Interviewer: A phenylalanine on a target helix sits against both CDR1 and CDR2 of our starting nanobody. The target is a TerB family tellurite resistance protein from a Marinimicrobia bacterium.

Target sequence: MREAHDWVEKTLFILFSYAHITDWELADSERSLIQSKTRYIFKHINGDLKKYPSDIIEKKMVKAYQYWNEVKEDSVDEVLSELQAISSEIVSQNWFNSDFAEKLIEFLAEIAKADGVVLESEKFTLVDLANLWKVKPHL

Starting nanobody: QVQLQESGGGLVQAGGSLRLSCAVSGITASNNPMYWYRQAPGKQRELVAIIGVTGLTYYADSAKGRFTISRDNTKNTVYLQMDNLKPEDTAVYYCNAVIFKREYWGQGTQVTVSS

Here is the predicted structure of the unmutated complex.
């Protein structure tokens, strides 16, 4: 049975799914990129970081990766199902607006580029997600 | 195990129609974008159509207005309806999914359009 997860962790699940991270051991540049995106997401949802322990961002990244990996260990179909559920549910959150949605799509595109050539399927997947969130896919 | 199996190809006269089917197992087809490609003899495989998770579709210029991609979620099956077929549509048609950068392909189904 999977633990309950907060919205920072769920939003990071989306990022990990698009990054296709199979290992926690990331290159320094990839780790730095994901860390900065996590900081942005955390601030947007929770506000001022100084209210929290200095390692909160790292703890969220670790917990979100564990979440993603546990779902993946069940099956690929479970990851796809969970991703679809999160991507639909996020629309109903009071802090989720079109500016944040467009920023997330930008983050996903940056992460996809970080591990090499962006596949045509990855581009379409981002367009499809933009359609779900009713925003423009500035790709 | 993700498996894709195409069917519905055959010989048809120019101007005719065919409907291709792609039976999907191992994943829920509606939770992943699904693709049709084709490959004519001596040519590179080319994209024909995409259907996204939201139902958003994309068509190559050669297919626009003549081909329609769709799916039936109760059968976990993706379709390509091909109308007003031309001899240049002659190719092996492939169903495709890409999941976490892994590509899955069916065996292909031959479409031959005679003049």
């Amino acid at each position: 049975m999977r633990e309950a997860h907060d919205w920072v962790e769920k939003t990071l699940f989306i990022l990990f799914s698009y990054a296709h991270i199979t290992d926690w051991e990331l290159a320094d540049s990839e780790r730095s990129l994901i860390q900065s995106k996590t900081r942005y997401i955390f601030k947007h949802i929770n506000g001022d970081l100084k209210k929290y322990p200095s390692d909160i961002i790292e703890k969220k990244m670790v917990k979100a990766y564990q979440y993603w990996n546990e779902v993946k260990e069940d099956s690929v179909d479970e990851v796809l199902s969970e991703l679809q559920a999160i991507s639909s549910e996020i629309v109903s959150q009071n802090w989720f607006n079109s500016d944040f949605a467009e920023k997330l799509i930008e983050f996903l595109a940056e992460i996809a580029k970080a591990d090499g050539v962006v596949l045509e399927s990855e581009k379409f997947t981002l367009v499809d997600l933009a359609n779900l969130w009713k925003v423009k896919p500035h790709l | 195990q993700v498996q894709l199996q195409e069917s519905g190809g055959g010989l048809v006269q120019a101007g005719g129609s065919l409907r291709l089917s792609c039976a999907v197992s191992g994943i829920t087809a509606s939770n992943n974008p699904m693709y049709w490609y084709r490959q004519a003899p001596g040519k590179q495989r080319e994209l024909v159509a995409i259907i996204g998770v939201t139902g958003l579709t994309y068509y190559a210029d050669s297919a626009k207005g003549r081909f329609t991609i769709s799916r039936d979620n109760t059968k976990n099956t993706v379709y390509l309806q091909m109308d007003n077929l031309k001899p240049e549509d002659t190719a092996v048609y492939y169903c495709n999914a890409v999941i976490f950068k892994r590509e899955y392909w069916g065996q292909g189904t031959q479409v031959t359009v005679s003049s």

Designer: That is the target's F124. Numbering runs sequentially along each chain, with no antibody scheme. All structures and binding outcomes here are computed, not measured.

Interviewer: The first round is N31S+N32E in CDR1. N31 rests on target L80, which N32 only grazes. Is predicted binding better, or not?

Designer: Not. It's far worse, with no reliable pose. An acid may be unwelcome beside that leucine, but either change could be responsible.

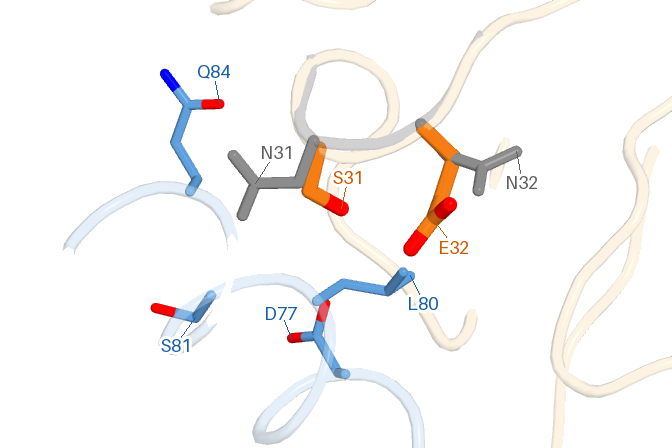
N31S+N32E laid onto the earlier pose near target D77, L80, S81 and Q84, with old side chains gray, new ones orange and target residues blue. The close-ups each come from a single predicted structure, whose polar contacts are dashed; the discussion ignores those that don't recur across predictions.

Interviewer: Take N32W alone, at the position grazing target L80. Does modelled binding improve?

Designer: No, it declines sharply, and the complex becomes uncertain. In this setting, the large ring may be hard to accommodate.

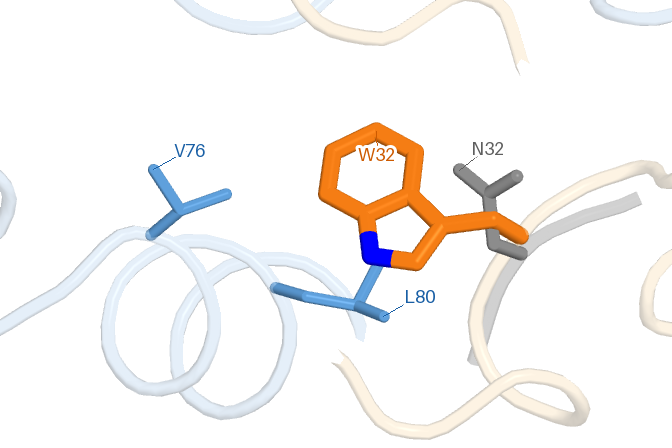
N32W with target V76 and L80.

Interviewer: A29V alters a CDR1 residue with no lasting target contact. Might it bind more poorly?

Designer: No, binding should be similar. Valine makes no lasting contact either, so we keep the starting design.

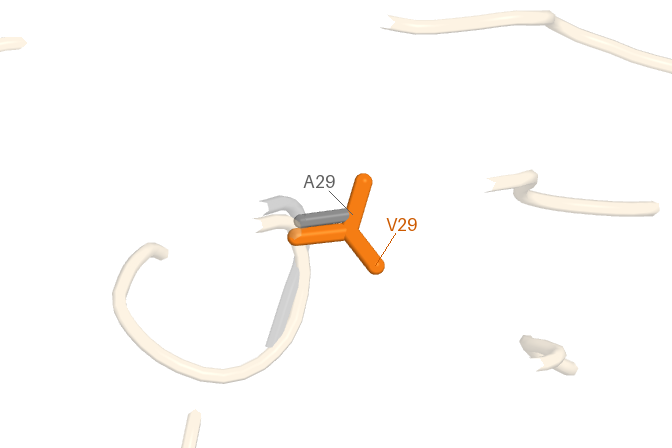
A29V, with no target residue close enough to draw.

Interviewer: CDR1's P33 lies against target F124. Does P33L make a better predicted binder?

Designer: Yes, and it becomes the best design so far. Leucine keeps F124 and adds target T125, so its longer reach probably helps. Elsewhere, binder F100 gains target W68, while V98 loses target S121 and K101 loses its salt bridge to target E122.

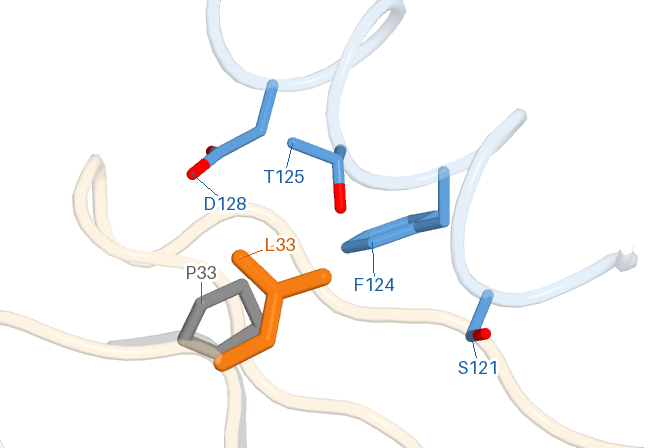
P33L with target S121, F124, T125 and D128.

Interviewer: Building on that, N31I+T57W. N31 now meets target L80 and Q84, and T57 in CDR2 brushes target F124. Is predicted binding better?

Designer: It's much worse, without a dependable pose. Isoleucine gives up a polar group near Q84 and tryptophan adds considerable bulk; either might hurt.

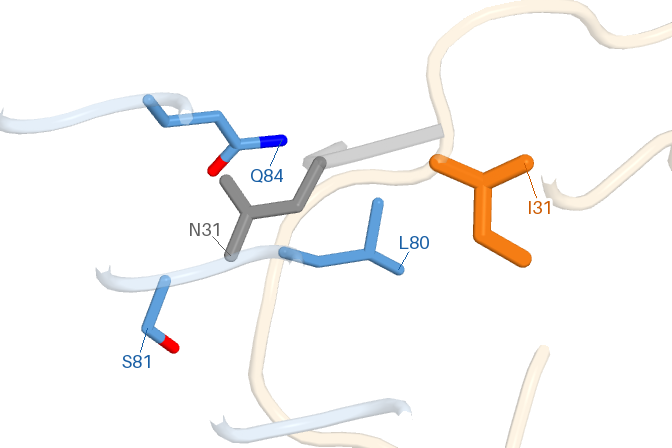
N31I with target L80, S81 and Q84.

Interviewer: In I27V+T57V, the original isoleucine leans on target L80 and the threonine skims target F124. Does modelled binding improve on the best design so far?

Designer: No, it declines. V27 only brushes target D77 and L80, and V57 has no steady contact. Those losses seem to outweigh a new hydrogen bond from binder N31 to target S81.

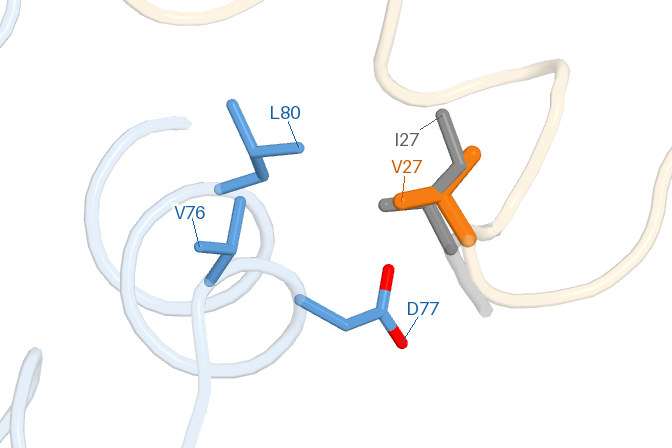
I27V with target V76, D77 and L80.

Interviewer: Next is T28S+G52A+K101L. T28 hydrogen-bonds to target D77, G52 skims target F124 and D128, and CDR3's K101 touches target H20 and forms a salt bridge with target D115. Should we expect poorer binding?

Designer: Yes, far poorer, and no convincing pose emerges. Leucine cannot form that salt bridge, though the other two changes may contribute.

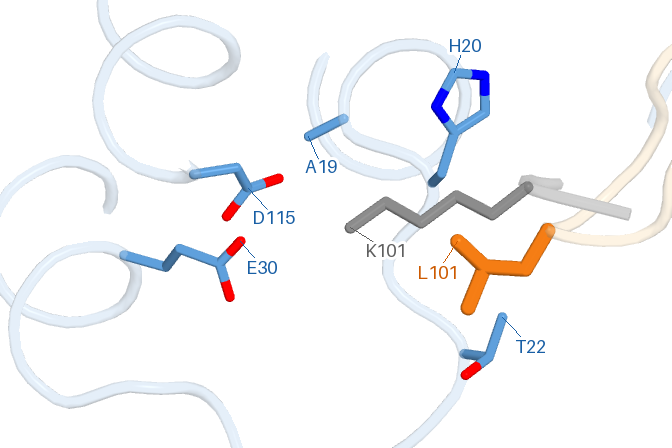
K101L laid onto the earlier pose near target A19, H20, T22, E30 and D115.

Interviewer: CDR2's L56 covers target F124 and V127. Does L56R make a better predicted binder?

Designer: No, a much worse one, with its placement uncertain. That hydrophobic patch probably suits leucine better than a long, charged side chain, even with target D128 nearby.

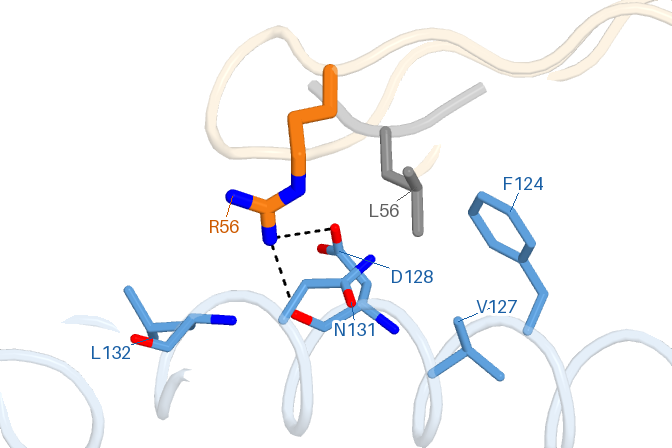
L56R with target F124, V127, D128, N131 and L132.

Interviewer: Now L33S+I50Y+K101N. L33 and I50 both contact target F124, L33 also meets target T125, and K101 holds target H20 and D115. Is predicted binding better, or not?

Designer: Far worse, with no settled pose. The changes disturb the packing around F124 and remove a charge together, so I can't separate their effects.

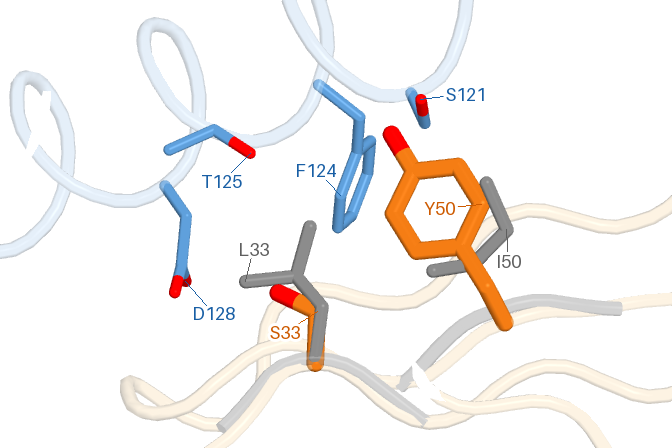
L33S+I50Y laid onto the earlier pose near target S121, F124, T125 and D128.

Interviewer: Consider N32R+F100L. N32 rests on target L80, and CDR3's F100 sits among target S17, W68, V76 and V79. Does modelled binding improve?

Designer: No, it falls. R32 keeps L80 and forms a salt bridge with target D77, but L100 retains only W68 and V76, and binder I27 loses L80. The lost packing may cost more than the new charge pair supplies.

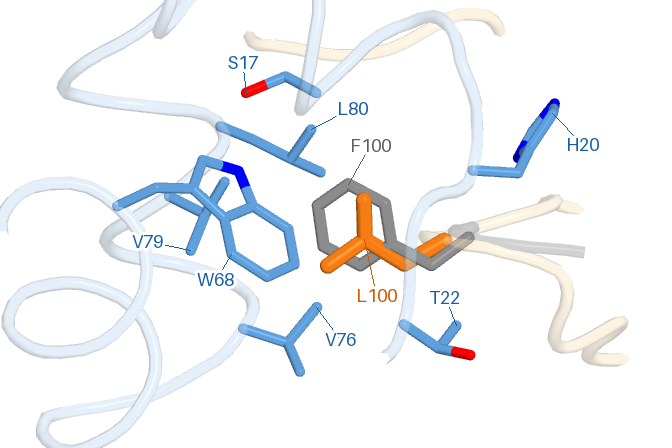
F100L with target S17, H20, T22, W68, V76, V79 and L80.

Interviewer: T28H+L56G replaces the threonine bonded to target D77 and the leucine over target F124 and V127. Might it bind more poorly?

Designer: Yes, much poorer binding is expected, and the pose is unresolved. Glycine leaves no side chain to cover the patch, and histidine may not reproduce threonine's hydrogen bonding.

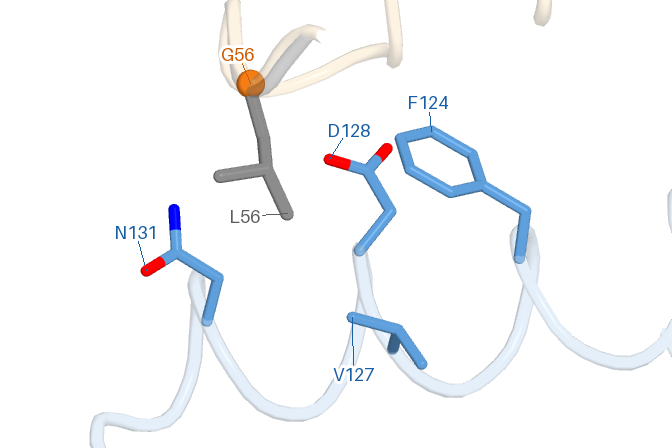
L56G laid onto the earlier pose near target F124, V127, D128 and N131.

Interviewer: Then G26P+V53I+F100N. G26 grazes target D77, V53 touches target Q84 and bonds through its backbone to target D128, and F100 lies among target S17, W68, V76 and V79. A better predicted binder?

Designer: No, a far worse one, lacking a credible pose. Asparagine seems ill suited to F100's largely nonpolar surroundings, although proline or isoleucine could also disrupt their loops.

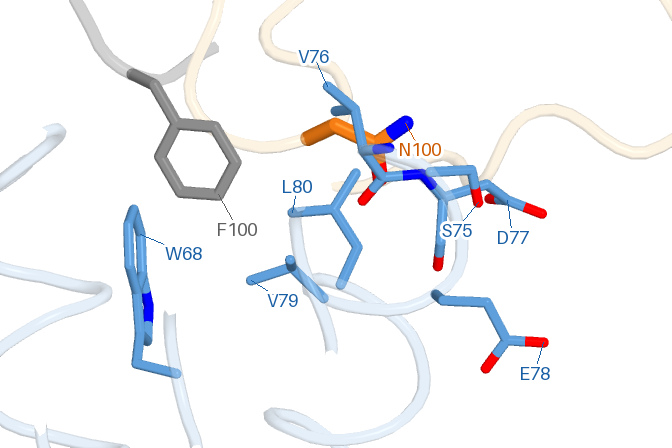
F100N laid onto the earlier pose near target W68, V76, V79 and L80.

Interviewer: For N31H+Y35L, the asparagine contacts target L80 and Q84, and the tyrosine contacts target S121. Is predicted binding better?

Designer: Better, yes, and both changes carry forward. H31 keeps L80 and Q84 and adds packing and a hydrogen bond with target S81. L35 scarcely reaches S121, but binder L33 and V98 now meet it. Histidine's polar ring plausibly suits its partly polar surroundings, though the smaller residue at 35 may matter too.

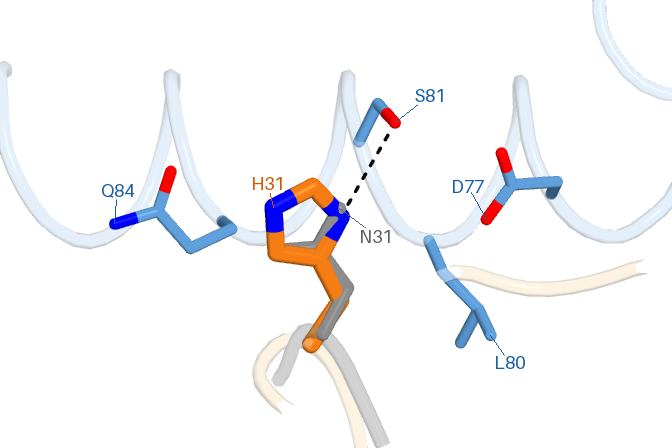
N31H with target D77, L80, S81 and Q84.

Interviewer: On that design comes N32W+L33P+G55N. N32 touches target L80, L33 touches target S121, F124 and T125, and G55 has no steady contact. Does modelled binding improve?

Designer: Yes, giving a new best design so far. W32 packs against target Y18, L80, L83 and T125. The restored P33 holds F124 and T125, N55 makes no lasting contact, and K101 no longer packs against target D115.

Tryptophan's broad hydrophobic face looks useful here, yet it fares badly in the second round, also beside P33. The two variants differ only at 31, 35 and 55, so its fit probably depends on one or more of those.

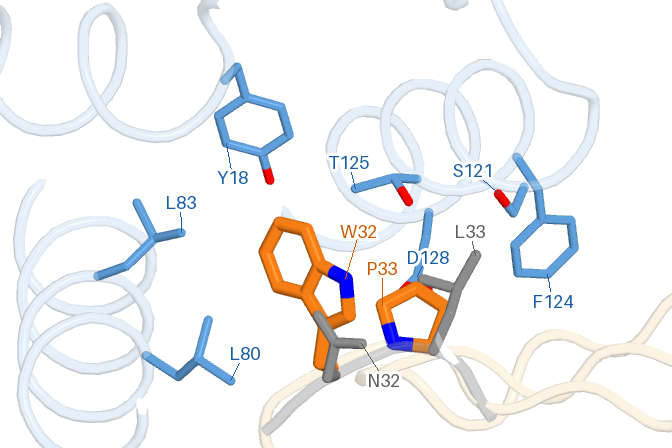
L33P+N32W with target Y18, L80, L83, S121, F124, T125 and D128.

Interviewer: L56I+I99L swaps isomers. L56 covers target F124 and V127, while CDR3's I99 contacts target V76 and L80. Might it bind more poorly?

Designer: Yes, far poorer binding is expected. I56 keeps both partners and adds target D128 and N131, but L99 loses V76. Binder T28 also loses its hydrogen bonds to target D77, and H31 its packing on target S81. Different branching may shift the whole fit, though neither change is tested alone.

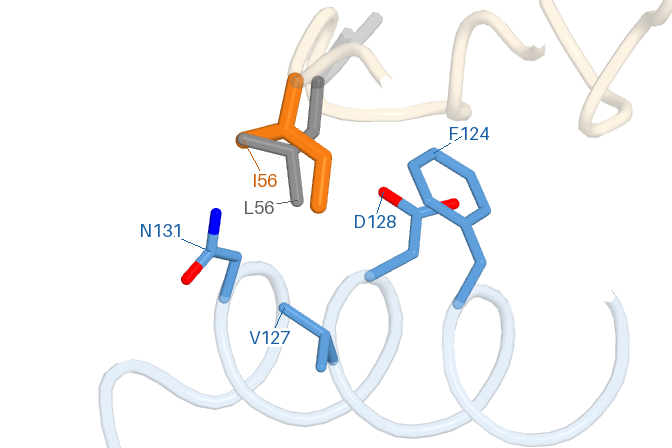
L56I with target F124, V127, D128 and N131.

Interviewer: Which design is best overall?

Designer: The one from round fourteen, carrying N31H+N32W+Y35L+G55N relative to the start. It is predicted to bind far better than the starting nanobody, with a confidently modelled interface.

Final sequence: QVQLQESGGGLVQAGGSLRLSCAVSGITASHWPMLWYRQAPGKQRELVAIIGVTNLTYYADSAKGRFTISRDNTKNTVYLQMDNLKPEDTAVYYCNAVIFKREYWGQGTQVTVSS

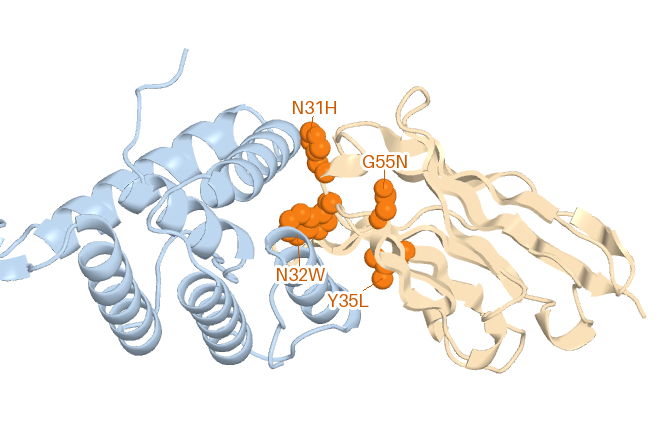
The final complex, with the target pale blue, the binder pale orange and side chains that differ from the start as orange spheres.

Interviewer: So what does this target want from a binder?

Designer: The predictions favor hydrophobic cover for two neighboring patches. Around target L80, binder I27, I99 and F100 supply aliphatic and aromatic surface, joined by W32 when H31, L35 and N55 accompany it. Around target F124, they favor the nonpolar P33, I50 and L56, with Y58 alongside; leucine also serves at 33 in an earlier background.

At the edges, they favor hydrogen-bonding side chains: T28 for target D77, H31 for target S81, and T54, never varied, for target D128 and N131.

The clearest thing to avoid is arginine at 56. Shrinking I27 or F100, removing L56's side chain, replacing T28 or K101, and swapping isomers at 56 and 99 also look unfavorable, though that evidence comes from combined changes.